Our target is ArsC2, a bacterial arsenate-mycothiol transferase. The site is a surface made mostly of loops, with hydrophobic side chains and exposed backbone bordered by charged residues.

Here is the target sequence: MTKILILCTGNTCRSQMAEGFLKSFDSELEVYSAGVKPESMVNPNAIKVMNELGIDISGGKPQDVNEFIKDSFDYVITVCDNAKETCPVFLGDVKEQLHIGFEDPADAAGTDEEILSVFRKIRDEIKVEFTRFYRGKIKNQDG

And here is our starting antibody Fv: VH: QVQLVQSGAEVKKPGASVKVSCKAFGYTFTDYFIHWVRQAPGQGLEWVGWIFAYNGKTNYAQKFQGRVTMTRDTSISTAYMELSRLRSDDTAVYYCARTYHAGGAFDIWGQGTMVTVSS VL: DIQMTQSPSSVSASVGDRVTIACRASESFRHGLNWYQQRPGKAPQLLIYATKELESGVPSRFSGSGSGTDFTLTINSLQPEDFATYYCQQMDNKLVTFGGGTKLEIK

In silico complex, binder last:
């Protein structure tokens, strides 16, 4: 069973949405997400835009990456935007580290609809990139 | 209170070994990495290596490969650094420090242990 | 291994001045830069982590910035207690490197 950890700063938006997508792709995957400065809750706008695709992430809880350093992973994937923020260090045991960066939709400003439009944009980018990861690394891997 | 307390100063001759201890208080020792960092008199900080307290896995700076051994005893929440084949340029204050590993930063430091190597 | 070059190696300034300390990496790295303050005879103390995040209890006159290979620590309105040596530090590929340090002296 492939074990995957997705890392972001707050673990409220991008990493929660990515976790949600991977779980929806394949129930045999063991998927977790975490952050370096976990917030108290999943961002309501992230929940809303994922619900539009029929994926419920409302039961998620932001978690500290420290909860996972004793575990071994097949993949650790950072999703922070390296141009604007710092990706977490993972010192634990991992077979392959990857980086698939996205802008932080929590930075969006404007009307409620303008903010949701940004969340939908980032959600769709995450879906594309994590579908590519899943098909390329998980389903097409020999051995 | 969260703290790291190190063993006392050491004076050694060239060719000897030294073993410095670092005892953790006020937090779960096995959840963190312990790094060792040294500072020669009047000089900057030099990283020696780390140990993961949970499983004992280590990683050493290339300069120290073959001369340094890091261990820990989880029953007493203590990390150790042993440096062998000492020479005069190993004279330094040796610090242990805990990593909040998510950023690679050292949030808690021991008070330092002076190791003097002289003939 | 990534080399970290700090500049200047020392600086003298007056209370109230704005001081900027630079740290340059020999190549880019994926993780943030950390800054430490070391007072004479004391262990280093974490000041800033993840490039710009202030450690708990650090005054707001300290700030960090940068990306890629170029990073900066800024002290606004220098205070007498800021007399110390400052080090940058990075971790990449599970290896750690410090800058050479910047000694800040108060005139």

Residues are numbered sequentially along each chain shown. Every structure and binding effect we discuss is predicted by a model, and none is an experimental result. Each trial modifies the best design so far, the incumbent, and is compared with it.

## Trial 1: light H31L

We begin with H31L in the light chain's CDR-L1. The histidine hydrogen-bonds to the backbone of target Cys87 and Pro88 and rests against Val89.

Predicted binding is weaker, so we keep the starting design. The model cannot place this variant with confidence, but chemistry offers a likely reason: leucine's side chain can cover a valine yet cannot hydrogen-bond to a backbone.

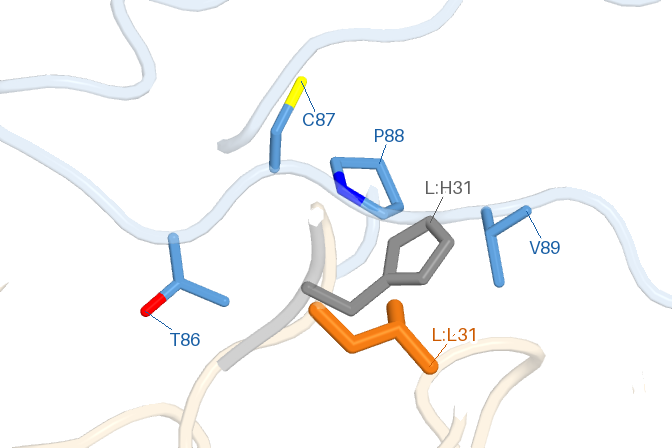
Light H31L beside target Cys87, Pro88 and Val89, with the old side chain in gray, the new one in orange and target residues in blue. Only one of the repeated predictions is pictured each time, with dashes for its possible hydrogen bonds; some don't hold up in repeat predictions, and the text doesn't count them.

## Trial 2: heavy H101V

Now consider heavy H101V, in CDR-H3. This histidine lies against target Val65 and Asn66, on a helix, and hydrogen-bonds to Asn66.

Computed binding goes down, and the histidine stays. We have no reliable structure to inspect. Valine may give up the hydrogen bond while being too short to gain useful contact in exchange.

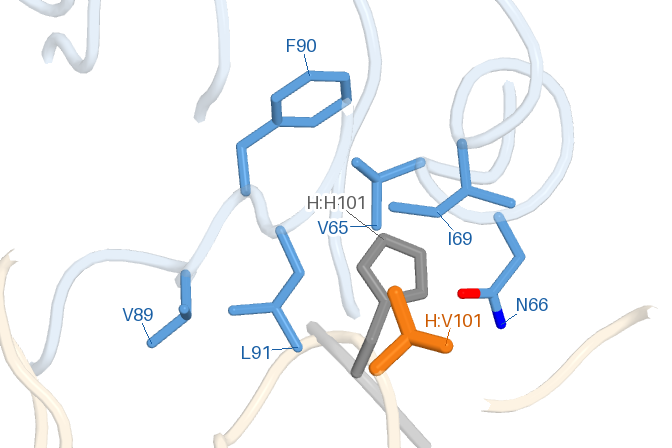
Heavy H101V with target Val65, Asn66 and Ile69.

## Trial 3: heavy H101W

What about a larger side chain in the same place? Heavy H101W puts tryptophan where the histidine meets target Val65 and Asn66.

This variant underperforms in silico and is set aside. Its placement is uncertain, so we can only suspect that the broad, rigid ring fits poorly beside the helix.

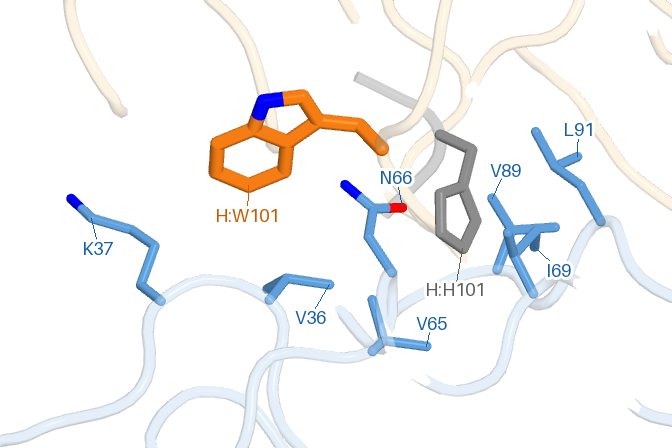
Heavy H101W among target Val36, Val65, Asn66 and Ile69.

## Trial 4: heavy T30Q

Heavy T30Q lengthens a polar side chain in CDR-H1, where the threonine only grazes target Lys70.

The replacement is predicted to destabilize the complex, leaving the starting design as incumbent. No trustworthy binding geometry emerges, and such a faint original contact does not explain the loss. Perhaps threonine helps shape its own loop.

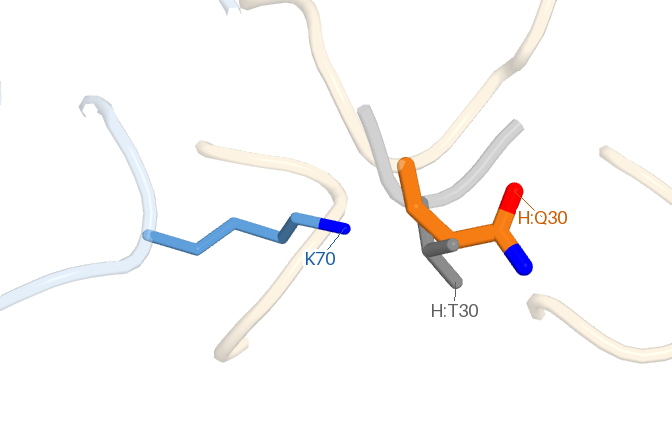
Heavy T30Q near target Lys70.

## Trial 5: heavy A102W

Back in CDR-H3, heavy A102W exchanges a methyl group for a large aromatic side chain. The alanine makes only glancing contact with target Val36, Pro88 and Val89.

Predicted binding is stronger, and we have a new incumbent. The tryptophan lies against target Thr9, Val36 and Lys37. In this version of the loop, it probably helps by covering surface that alanine leaves open.

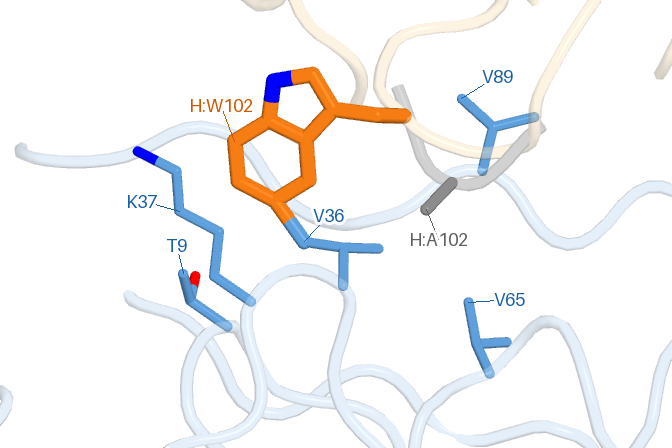
Heavy A102W with target Thr9, Val36, Lys37 and Val89.

## Trial 6: heavy K57R

Heavy K57R keeps a positive charge in CDR-H2 while changing its shape. The lysine forms a salt bridge with target Asp93.

Computed binding is essentially unchanged, so the incumbent keeps its lysine. Arginine merely brushes Asp93. Losing the salt bridge at no clear cost suggests that it contributes little, as is common for charge pairs exposed to water.

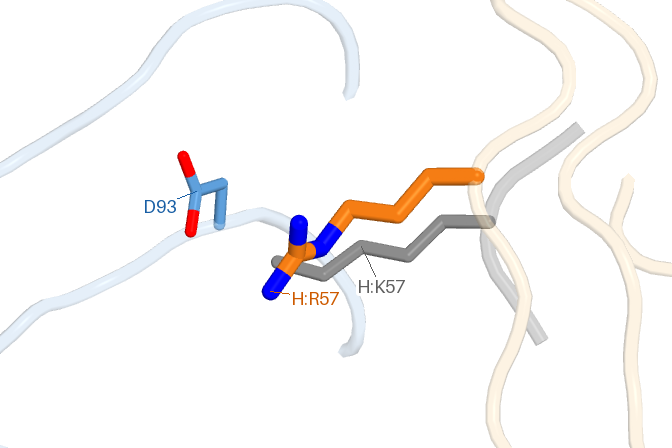
Heavy K57R beside target Asp93.

## Trial 7: heavy G103S

With heavy G103S, we add a small polar side chain to a CDR-H3 glycine that scarcely reaches target Val89.

By the model, this variant is more likely to bind, and the serine is carried forward. Its own contact with Val89 remains faint, but look elsewhere. Heavy Trp102 gains a backbone-to-backbone hydrogen bond with target Val89. Light Arg30 gains the same kind of bond with target Cys87 and settles against it, while heavy His101 loses contact with target Leu91. Serine is less flexible than glycine, so it may favor a loop shape that lines up the backbones.

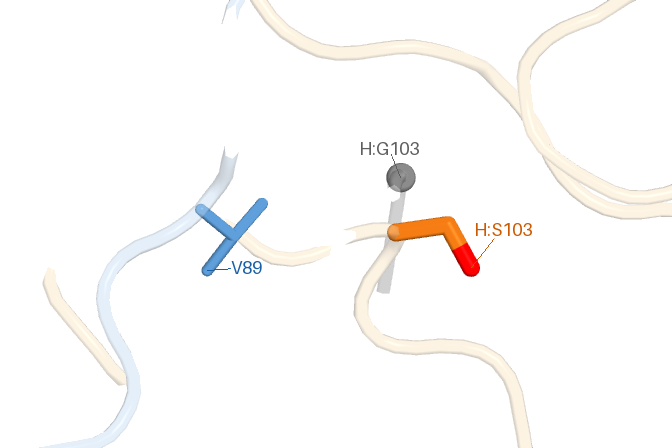
Heavy G103S near target Val89.

## Trial 8: heavy F33P and light A50F

Here heavy F33P in CDR-H1 comes together with light A50F in CDR-L2. Heavy Phe33 sits against target Leu91, and light Ala50 against target Thr86.

The pair performs about as well as the incumbent in silico, and neither replacement is kept. Proline hardly reaches Leu91, whereas the new phenylalanine covers target Thr86 and Pro88. Among other shifts, light Lys94 moves its hydrogen bond from the backbone of target Gly92 to that of Val94. Gains and losses may cancel, but we cannot separate the effects.

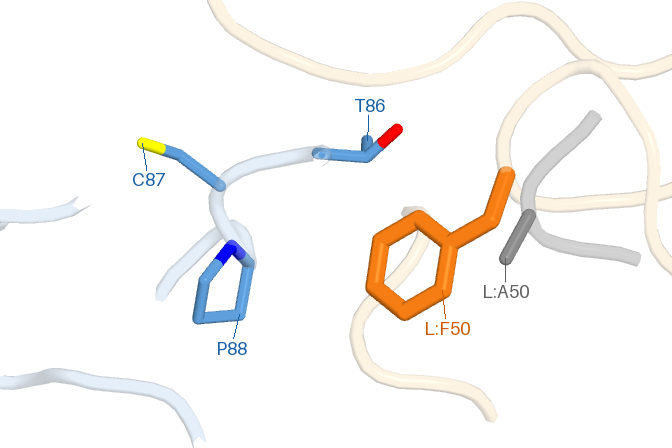
Light A50F with target Thr86, Cys87 and Pro88.

## Trial 9: heavy Y100E

Heavy Y100E trades an aromatic ring in CDR-H3 for a negative charge. This tyrosine hydrogen-bonds to target Asp64 in the starting design, but has no persistent target contact in the incumbent.

Computed binding goes up, and we keep the glutamate. It has no persistent contact either. Meanwhile, target Pro88 loses its contact with heavy Trp102 and its backbone hydrogen bond with light His31. These changes do not explain the gain; an effect on loop shape or overall charge is possible.

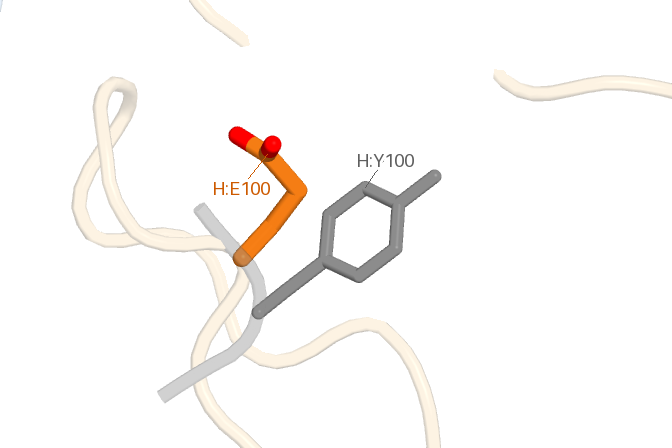
Heavy Y100E, with no target residue close enough to be drawn.

## Trial 10: heavy W102A, light N93D and light V96A

Heavy W102A restores the original alanine, alongside light N93D and V96A in CDR-L3. At this point the tryptophan touches target Val36, and its backbone bonds to that of Val89. Neither light-chain residue consistently contacts the target.

The combination is predicted to stabilize the complex and becomes the incumbent. Heavy Ala102 preserves both the Val36 contact and the backbone bond, so the large ring now seems dispensable. The new light-chain residues still lack lasting contacts. However, light Arg30 gains a hydrogen bond to target Thr78, and light His31 regains its bond to the backbone of target Pro88. The light chain may be seated better, though no single replacement can take the credit.

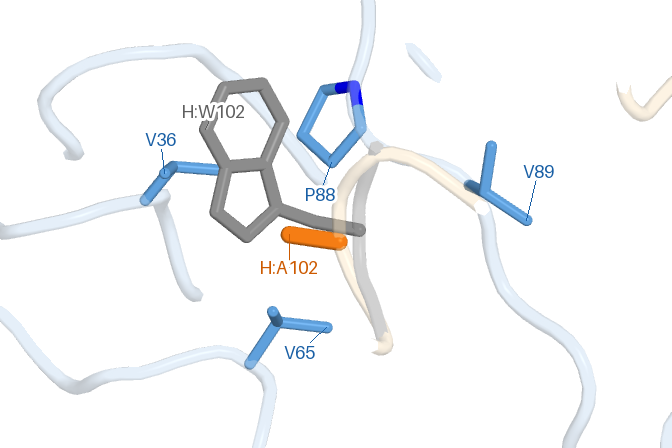
Heavy W102A with target Val36, Pro88 and Val89.

## Trial 11: heavy F52R

Turn to CDR-H2 and heavy F52R. The phenylalanine ring rests on target Ile69 and Lys70.

Predicted binding is far weaker, and the incumbent stands. The model finds no dependable arrangement for this complex. Arginine plausibly sacrifices hydrophobic contact with Ile69 while bringing a positive charge close to that of Lys70.

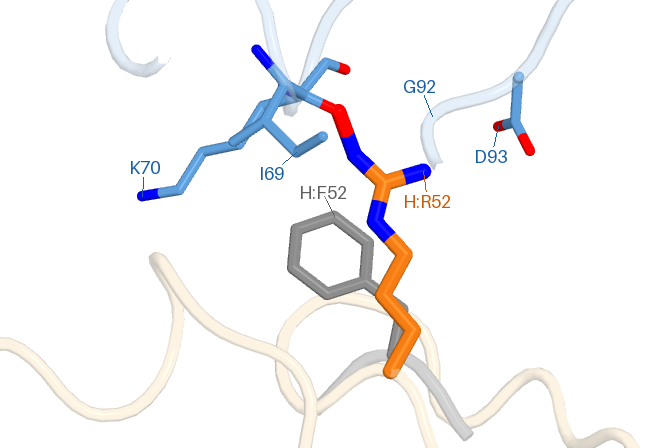
Heavy F52R with target Ile69, Lys70, Gly92 and Asp93.

## Trial 12: heavy Y54R

Further along that loop, heavy Y54R replaces a tyrosine that lies against target Lys70.

Computed binding goes down sharply, so we retain the tyrosine. The new geometry is too uncertain to interpret. An aromatic ring can lie comfortably along a lysine side chain, whereas arginine would probably repel its charged tip.

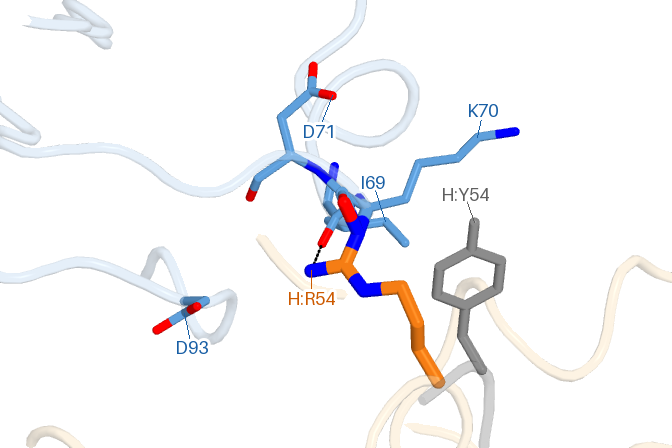
Heavy Y54R near target Ile69, Lys70 and Asp71.

## Trial 13: heavy F33R

Heavy F33R takes us back to the CDR-H1 phenylalanine that contacts target Leu91.

The model rates this variant much less likely to bind, and it is dropped. Arginine still touches Leu91 and even hydrogen-bonds to its backbone. Despite some new contacts elsewhere, light Arg30, Met91 and Lys94 lose their interactions with target Thr78, Val89 and Leu91, respectively. The likely cost is burying a charge in a hydrophobic patch. That would fit the milder result with uncharged proline, although proline comes with a second replacement in its trial.

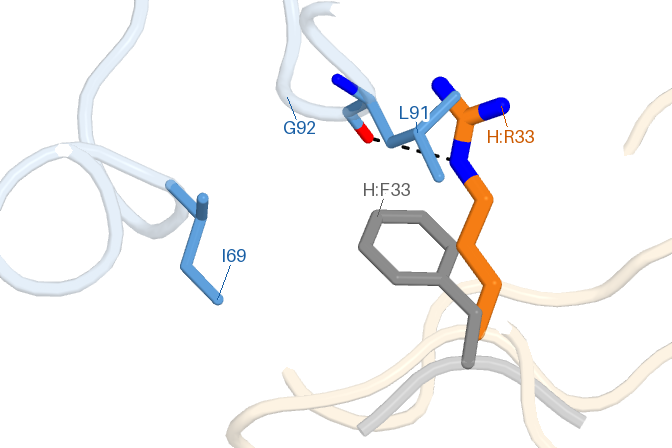
Heavy F33R with target Ile69, Leu91 and Gly92.

## Trial 14: heavy K57R and heavy H101I

Now heavy K57R is paired with heavy H101I. In the incumbent, the lysine forms its salt bridge with target Asp93, and the histidine touches and hydrogen-bonds to target Asn66.

The pair outperforms the incumbent in silico, and both replacements are kept. Heavy Arg57 hydrogen-bonds to the backbone of target Leu91 and lies along Gly92 and Asp93. Heavy Ile101 meets target Ile69, as heavy Phe33 now does too. Light Asp93 gains a hydrogen bond to the backbone of target Phe90 and contact with Gln97, while light Lys94 lets go of target Leu91 and Gly92.

Isoleucine may offer more reach than valine without tryptophan's bulk. But those variants, and the neutral K57R alone, belong to earlier incumbents, so we can credit only the pair.

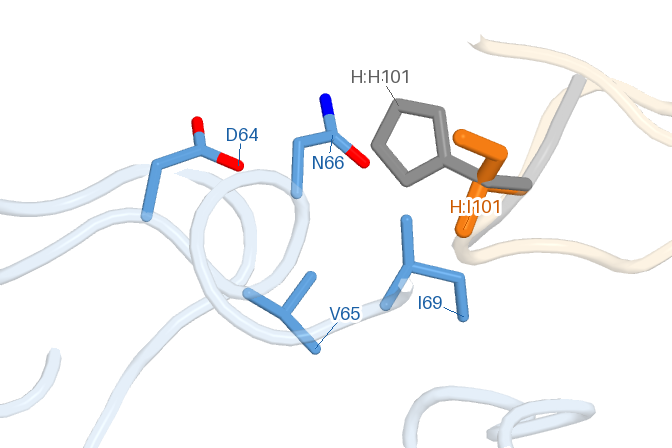
Heavy H101I with target Val65, Asn66 and Ile69.

## What the target wants

That incumbent is our best design overall, with far stronger predicted binding than the start and a confidently modelled interface. It carries heavy K57R, Y100E, H101I and G103S, plus light N93D and V96A.

Here is its sequence: VH: QVQLVQSGAEVKKPGASVKVSCKAFGYTFTDYFIHWVRQAPGQGLEWVGWIFAYNGRTNYAQKFQGRVTMTRDTSISTAYMELSRLRSDDTAVYYCARTEIASGAFDIWGQGTMVTVSS VL: DIQMTQSPSSVSASVGDRVTIACRASESFRHGLNWYQQRPGKAPQLLIYATKELESGVPSRFSGSGSGTDFTLTINSLQPEDFATYYCQQMDDKLATFGGGTKLEIK

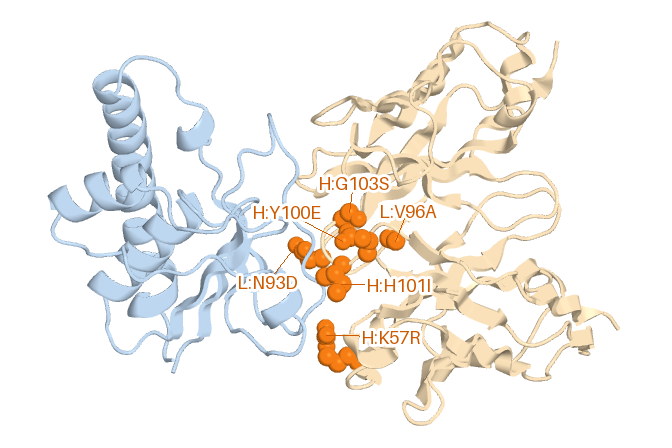
The whole final complex, with the target in pale blue, the binder in pale orange and side chains that differ from the start as orange spheres.

The predictions favor hydrophobic cover for target Ile69, Val89 and Leu91, supplied here by heavy Phe33, Trp50, Phe52 and Ile101 and light Met91. Around target Lys70, they favor aromatic rings at heavy positions 52 and 54, with heavy Asp31 providing a salt bridge.

They also favor hydrogen bonds to the target backbone from Cys87 to Leu91. These come from light His31, light Asp93 and heavy Arg57, and from the backbones of light Arg30 and heavy Ala102. In the heavy chain's CDR-H3, Ser103 and Glu100 appear to help indirectly, and position 102 can be small when its backbone bond is in place.

What should we avoid? The predictions argue against arginine at heavy positions 33, 52 and 54, leucine at light 31, glutamine at heavy 30, and valine or tryptophan at heavy 101. Overall, they favor a well-fitted, uncharged center, surrounded by polar groups that meet the target's exposed backbone.